Designing a minibinder for a Streptomyces ArsR/SmtB family transcription factor

A lysine offers its long, positively charged side chain at one end of the binding site considered here, a mostly helical surface that also carries glutamines, valines and alanines. The target is an ArsR/SmtB family transcription factor from an unclassified Streptomyces, and the sequence may cover just one domain. Every structure and binding effect described here is computed, and none has been measured.

Target sequence: MKVQVASVGAAEVDRAVAVLRAAADPTRYRLLCLLDGQELPVSALAGLLGAQVAAVSQHLARLRKLGLVRARREGTRVYYRTGPAGIRRLLEDAALLADACEEGGHDVDPASSGRYA

Starting minibinder, 83 residues: SDEPFEEFEKYLDEEERKKFRKFLRKLKKEFGNEKNTELINELFGLQFVDFIEDISEENPDKFEPATSDESVEKLAEAFVEML

Co-folded model of the target and the binder:
């Protein structure tokens, strides 16, 4: 299926951009990776990242408000997990694209007189 | 020390500063008997986002430099010391 630019409304673009901006932070990217397939409390996430709990909590709140993570309360503890299933694919595609861009360092200058087969 | 609070307040106008002081008093009242410092830091981070949204209204980037990881960490540390 091909997405036509003329059919993508401003609201759809804004929502997609918000998701990309949220994932474009190294800490939030790592949080989404850590939460892939598992549910963890803030203290565990902070420990794994070597980060302060207050900062991690701020990032999780930001991800939660966009629906990228979900929170479940159990007694006095709050546990986080990724929300939609597509987050794993987004992160994987970002990594694959980053690798592909690095491998493409052998591009052909269009101003060259060479021929394409 | 009050230095982290004073640094954050430089980004705020007079009414926003009043809201920030009220936010801190509310949190102090809520956490005054709490001994688990880690829990205090967790809840500070969560409620600070709500506070920022409240004073940002429809300008989401207004306080962006003041909400960095470093800024939030310093504010939370200063809050714990105030308790």
């Amino acid at each position: 299926m091909k997405v036509q630019v003329a059919s993508v409304g401003a609201a759809e673009v804004d929502r997609a951009v918000a998701v990309l901006r949220a994932a474009a932070d190294p800490t939030r990217y790592r949080l989404l990776c850590l939460l892939d397939g598992q549910e963890l409390p803030v203290s565990a996430l902070a420990g794994l990242l070597g980060a302060q709990v207050a900062a991690v909590s701020q990032h999780l709140a930001r991800l939660r408000k966009l629906g990228l993570v979900r929170a479940r309360r159990e007694g006095t503890r709050v546990y986080y997990r990724t929300g939609p299933a597509g987050i794993r694919r987004l992160l994987e595609d970002a990594a694959l694209l980053a690798d592909a861009c690095e491998e493409g360092g052998h591009d052909v200058d269009p101003a060259s007189s060479g021929r394409y087969a | 020390s009050d230095e982290p609070f004073e640094e954050f307040e430089k980004y705020l106008d007079e009414e926003e500063r009043k809201k920030f002081r009220k936010f801190l008093r509310k949190l102090k009242k809520e956490f005054g008997n709490e001994k688990n410092t880690e829990l205090i830091n967790e809840l500070f981070g969560l409620q600070f986002v709500d506070f920022i949204e409240d004073i940002s209204e429809e300008n989401p980037d207004k306080f962006e430099p003041a909400t960095s990881d470093e800024s939030v960490e310093k504010l939370a540390e200063a809050f714990v010391e105030m308790l």

The binder meets the target mainly through its third and fourth helices. Helix 3 runs from target V42 and V53 past S57 to K65, while helix 4 lies against target Q52, A54, A55 and H59. Each variant is made from, and compared with, the best design so far, called the template. Replacements are always in the binder.

1. What happens when L39→R and N41→K put two positive side chains on helix 3? Binder L39 only grazes target T76, and N41 rests against target V53. Predicted binding is essentially unchanged, so the template stays. R39 forms a hydrogen bond to the backbone of target T76, while K41 makes only faint contact with target Q52, V53 and A54. A small gain may offset a small loss, though the pair cannot be separated.

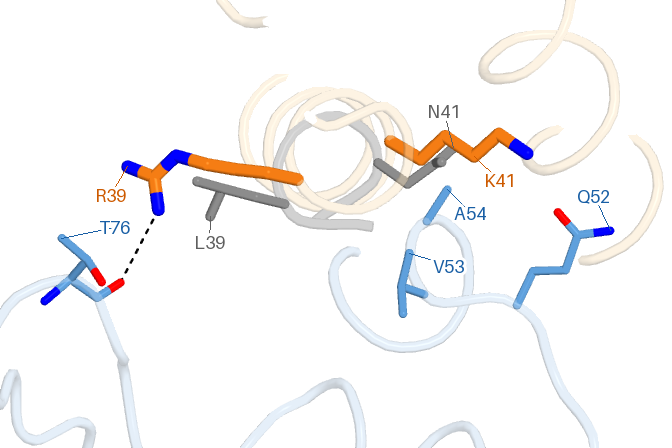
Binder L39→R and N41→K near target Q52, V53, A54 and T76, with old side chains in gray, new ones in orange and target residues in blue. Here and below, any dashes link polar atoms that lie close in one sampled model; the description keeps to bonds found in a majority of the models.

2. How does the binder respond to E38→R, a charge reversal in a helix 3 residue that leans on target V53? The replacement is predicted to diminish binding and is dropped. The variant has no reliable modelled pose, so its contacts cannot be read. The target site carries several positive residues and may be less welcoming to a binder that trades an acid for a base.

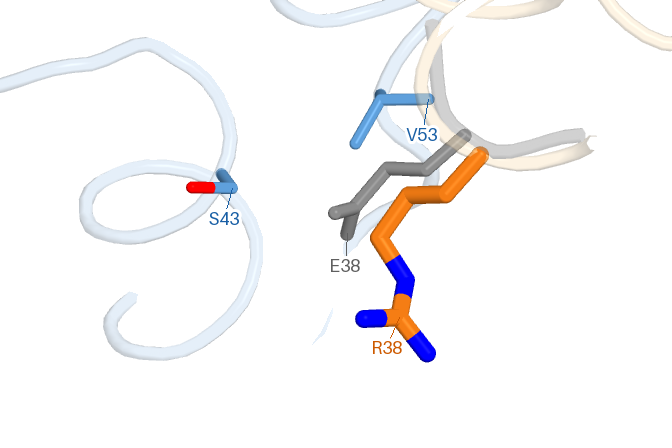
Binder E38→R beside target S43 and V53.

3. What comes of pairing T67→Q with A76→Y? Binder T67, in the loop before helix 4, has a backbone hydrogen bond with target Q58, and A76 in helix 4 just brushes target A54. Together they are predicted to diminish binding sharply, and neither is kept. The model finds no convincing placement for this variant. Tyrosine may be too bulky for the space around the alanine, or glutamine may alter the loop.

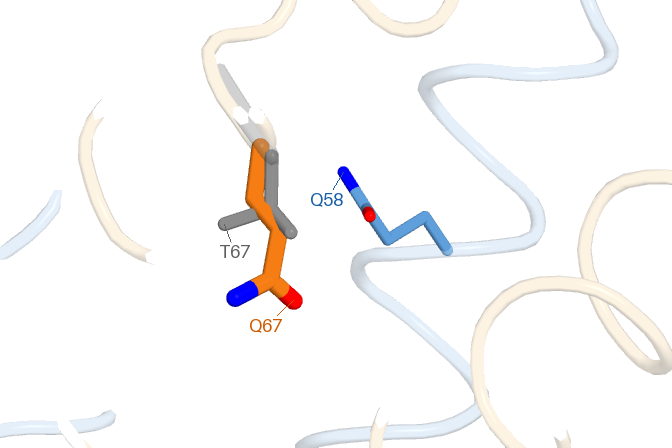
Binder T67→Q near target Q58, with the variant overlaid on the template's pose.

4. What does N41→L do where the binder's asparagine lies against target V53? It is predicted to boost binding greatly, and this variant becomes the template. L41 packs against both Q52 and V53 of the target. Helix 4 also gains hydrogen bonds, from binder D69 to target T27 and from binder E73 and E77 to target Q52. Leucine suits a valine neighbor and favors a helix more than asparagine does, so the benefit may come from better seating of the binder as a whole, beyond any local packing.

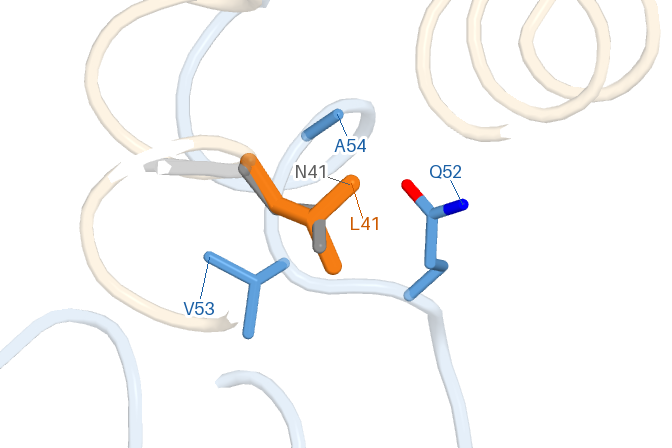
Binder N41→L among target Q52, V53 and A54.

5. How does E38→R fare on the template that now carries L41, with binder E38 still resting on target V53? Once more it is predicted to diminish binding, and the glutamate stays. This time a pose is available, in which R38 lies against target S43 and V53. Those contacts do not explain the decline, but the same result on two templates is consistent with an unfavorable change in charge.

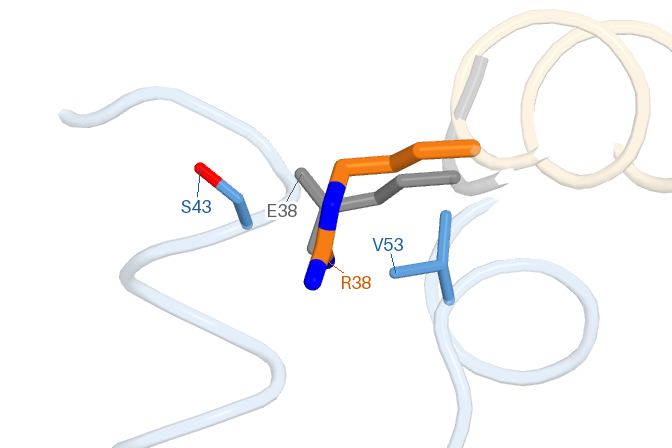
Binder E38→R on the L41 template, next to target S43 and V53.

6. What is the effect of shortening an acid with E53→D? Binder E53, on helix 3, lies along target K65 and forms a salt bridge with it. The shorter residue is predicted to boost binding and is carried forward. D53 forms salt bridges with both R62 and K65 of the target. Aspartate holds the same charge closer to the backbone, which probably positions it better for this basic patch.

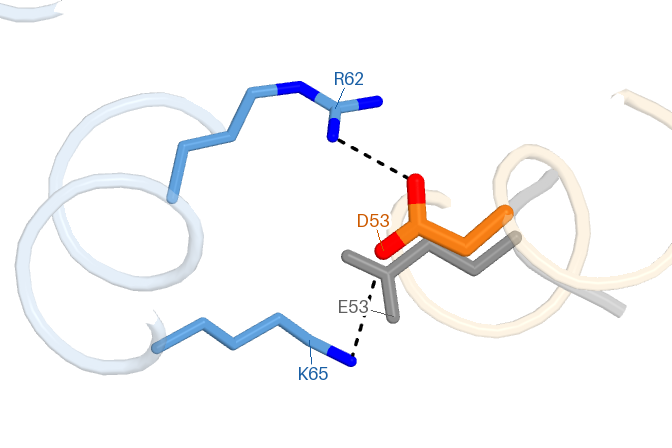
Binder E53→D facing target R62 and K65.

7. What follows from making L41→A and E42→N together? Binder L41 touches target V53, while E42 packs against target V42 and has a backbone hydrogen bond with target S57. The pair is predicted to diminish binding severely and is set aside. A41 scarcely reaches target V53 and A54. N42 shifts its packing to target V53 and hydrogen bonds to S57. Reduced packing and the lost negative charge are both plausible causes, and this variant cannot distinguish them.

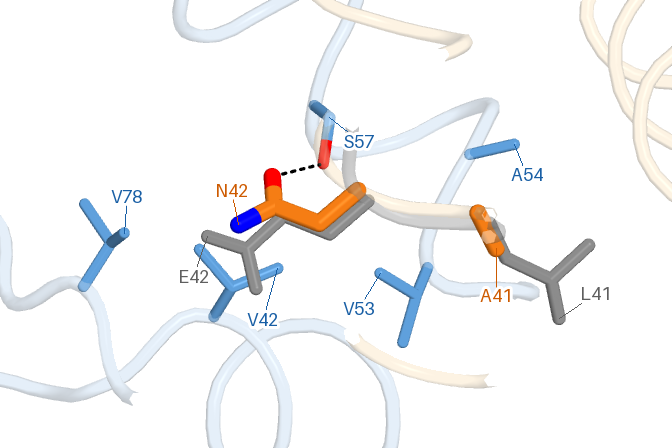
Binder L41→A and E42→N with target V42, V53, A54, S57 and V78.

8. How do L46→M and E73→Q affect the interface? Binder L46 sits against target S57 and A61, and E73 packs on target Q52 and A55 while hydrogen bonding to the Q52 backbone. Modelled binding holds about level, leaving the template as it is. M46 has a backbone hydrogen bond with target S57, and Q73 stays against target Q52 but now bonds to the backbone of A54. Binder V72 gains contact with target Q58, while D69 loses its bond to target T27. These similarly sized side chains seem to exchange contacts without net benefit.

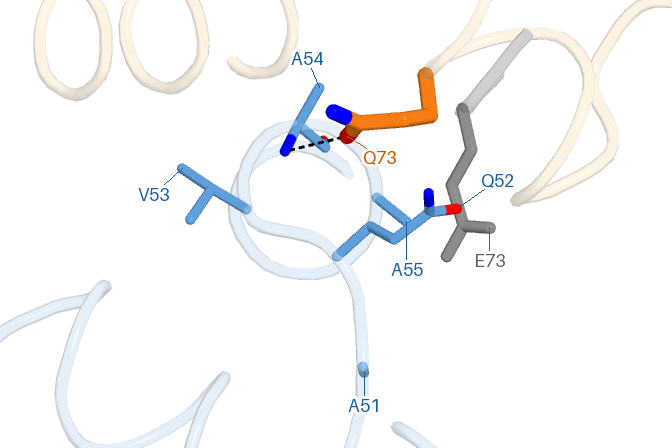
Binder E73→Q near target A51, Q52, V53, A54 and A55.

9. What does E77→P do in helix 4, where the glutamate hydrogen bonds to target Q52? Proline is predicted to diminish binding, so E77 remains. P77 still touches target Q52 but cannot make that side-chain bond, and binder E73 loses its bond to the Q52 backbone. Proline also lacks the backbone hydrogen that a helix needs, so it may distort this stretch.

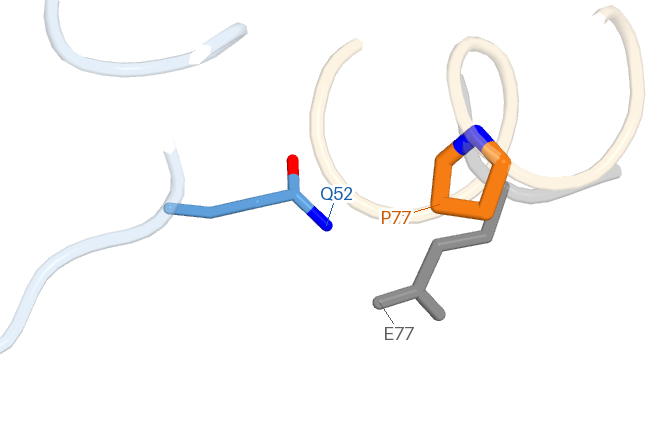
Binder E77→P beside target Q52.

10. What happens with D53→N, which keeps the shape but removes the charge of the binder residue paired with target R62 and K65? It is predicted to diminish binding drastically and is discarded. No trustworthy pose emerges. Because asparagine is so close to aspartate in size, the likeliest explanation is that this basic patch needs a negative partner, which both glutamate and aspartate supply.

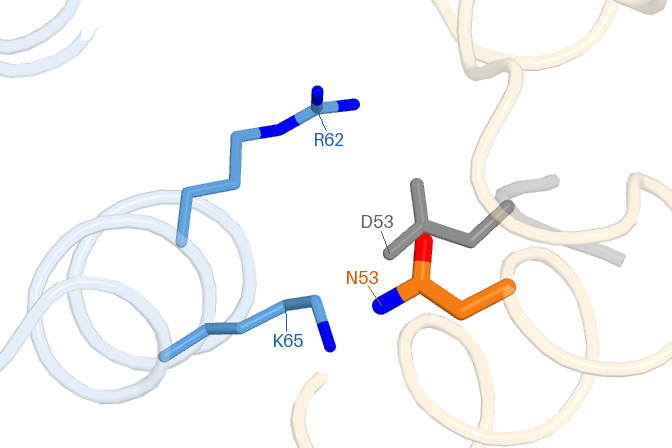
Binder D53→N near target R62 and K65.

11. What is the result of combining E42→K with E73→D? Binder E42 contacts target V42 and S57, and E73 lies on target Q52 and A55, bonding to the Q52 backbone. This combination is predicted to diminish binding heavily, and both glutamates stay. The complex is too uncertain to show new contacts. Lysine reverses a charge and aspartate shortens the reach toward target Q52, so either could contribute.

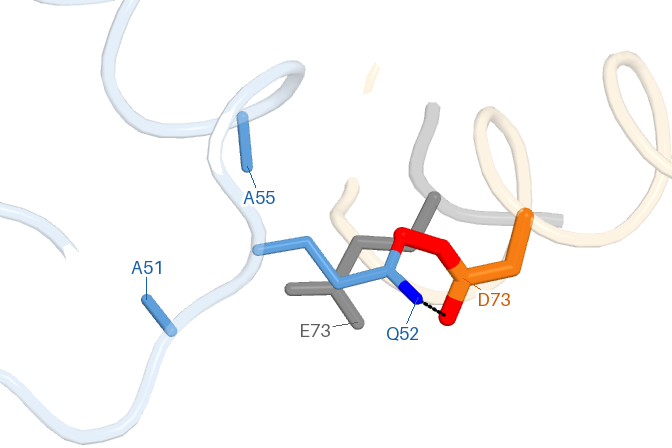
Binder E73→D with target A51, Q52 and A55.

12. How does the polar replacement L46→Q compare with the leucine lying on target S57 and A61? It leaves predicted binding about where it was and is not adopted. Q46 has a backbone hydrogen bond with target S57 and another hydrogen bond to target Y80. Binder L41 gains contact with target A54, while E73 loses its bond to the Q52 backbone. With hydroxyl groups nearby, this position apparently can trade hydrophobic contact for hydrogen bonding.

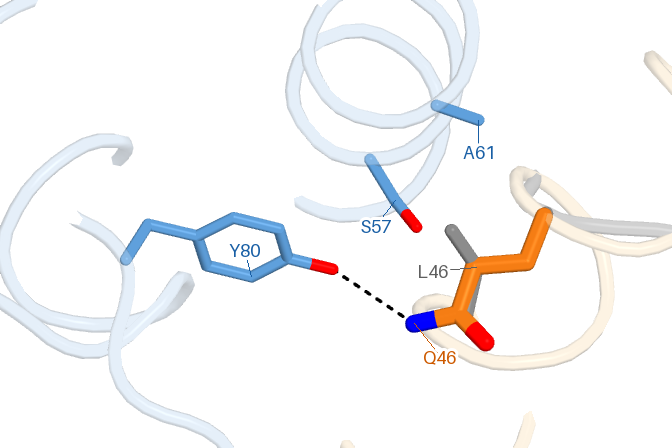
Binder L46→Q among target S57, A61 and Y80.

13. What changes with I52→M and E77→D? Binder I52, on helix 3, only skims target R62, and E77 hydrogen bonds to target Q52. Little changes in the predicted binding, and the template stands. M52 has no lasting contact with the target, while D77 preserves the bond to Q52. Binder position 52 seems peripheral, and either acid appears able to serve at 77.

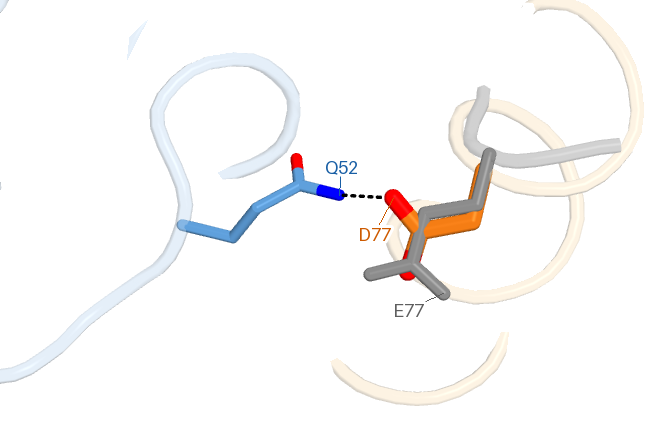
Binder E77→D next to target Q52.

14. How does D69→K play out on helix 4? Binder D69 hydrogen bonds to target T27 and H59 and packs against A55 and H59. A steep loss is the modelled result: lysine is predicted to diminish binding greatly and is rejected. The variant cannot be placed with confidence. A lysine side chain is much longer, opposite in charge and unable to accept hydrogen bonds, so it probably cannot take over the aspartate's snug polar contacts.

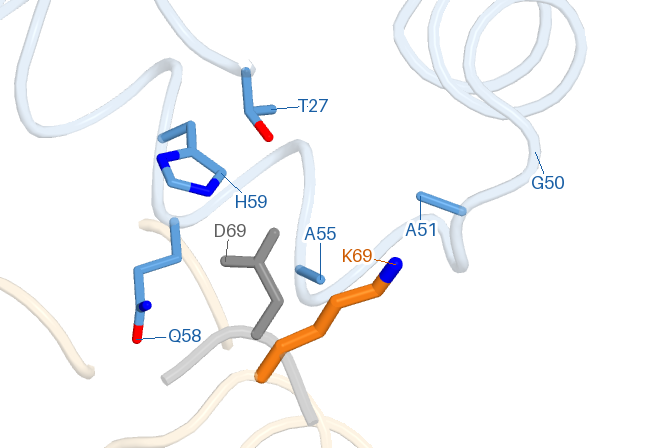
Binder D69→K amid target T27, G50, A51, A55, Q58 and H59.

15. What do two small hydroxyl side chains, L46→T and V49→S, do on helix 3? Binder L46 rests on target S57 and A61, and V49 on target Q58, A61, R62 and K65. The pair is predicted to boost binding, and both enter the template. T46 hydrogen bonds with target S57, and S49 with target K65 while still touching Q58. Binder D61 takes over the salt bridge to target R62 from D53. Binder T67 loses its bond to target Q58, and D69 no longer packs against target H59. Short polar groups may suit this largely polar stretch, although neither replacement can be credited alone.

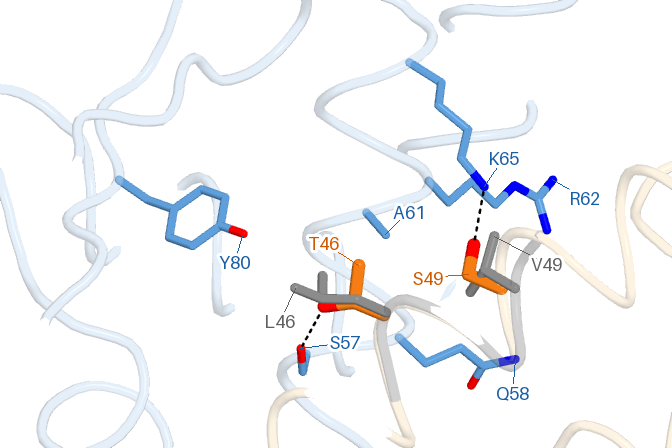
Binder L46→T and V49→S along target S57, Q58, A61, R62, K65 and Y80.

16. What does L41→S do at the position that packs against target Q52 and V53? Predicted binding is roughly unaltered, and leucine is retained. S41 makes only glancing contact with target V53, A54 and S57, and binder E73 loses a backbone hydrogen bond with target Q52. The contacts do not explain this tolerance. Leucine's packing seems dispensable in this template, which cautions against attributing its earlier benefit to hydrophobic contact alone.

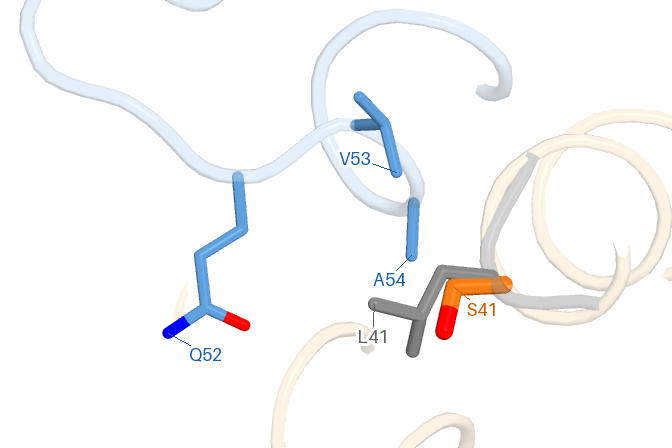
Binder L41→S near target Q52, V53 and A54.

17. What is the effect of A76→E, where the binder's alanine lightly touches target Q52 and A54? Glutamate is predicted to diminish binding markedly, so alanine stays. No dependable pose is found. The earlier variant with tyrosine here also fared very poorly, though it carried a second replacement. Both results fit the idea that helix 4 passes too close to the target for a large side chain at this position.

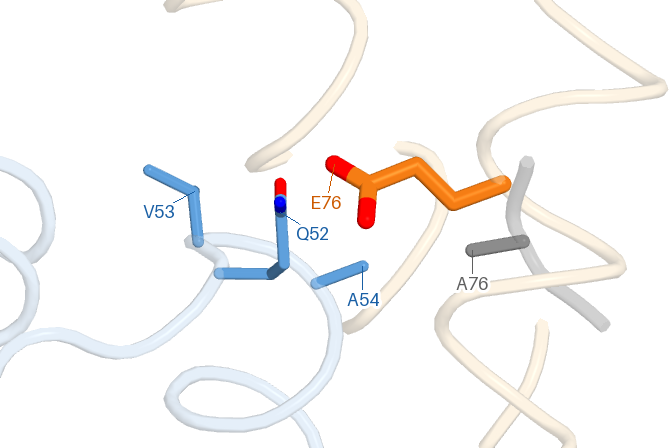
Binder A76→E beside target Q52, V53 and A54.

The best design overall is the template from variant 15, carrying N41→L, L46→T, V49→S and E53→D. It is predicted to bind far better than the starting design, and its interface is modelled with confidence.

Final sequence: SDEPFEEFEKYLDEEERKKFRKFLRKLKKEFGNEKNTELILELFGTQFSDFIDDISEENPDKFEPATSDESVEKLAEAFVEML

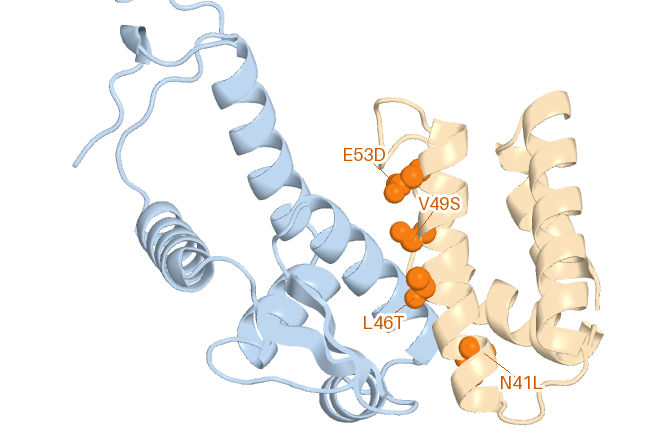
The final complex, with the target in pale blue, the binder in pale orange and the side chains that differ from the start as orange spheres.

The predictions favor a binder that meets the target's basic patch with acids. Binder D50 and D53 pair with target K65, and binder D61 with target R62. At binder position 53, aspartate does better than glutamate and far better than neutral asparagine. Nearby, the predictions favor threonine at 46 and serine at 49 as a pair, hydrogen bonding to target S57 and K65.

Around target V42 and V53, the modelled preference is to keep binder E38 and E42, although the latter is never changed alone. Leucine at 41 is much preferred to asparagine, yet serine does about as well in the final setting.

On helix 4, the predictions favor D69 for its hydrogen bonds to target T27 and H59, even with the like charge of target D25 close by. Binder V72 covers target A54, and E73 holds target Q52 and A55. Alanine is favored at 76, and either acid appears acceptable at 77. The changes to avoid, by these predictions, are arginine at 38, loss of charge at 53, lysine at 69, a large or charged side chain at 76 and proline at 77.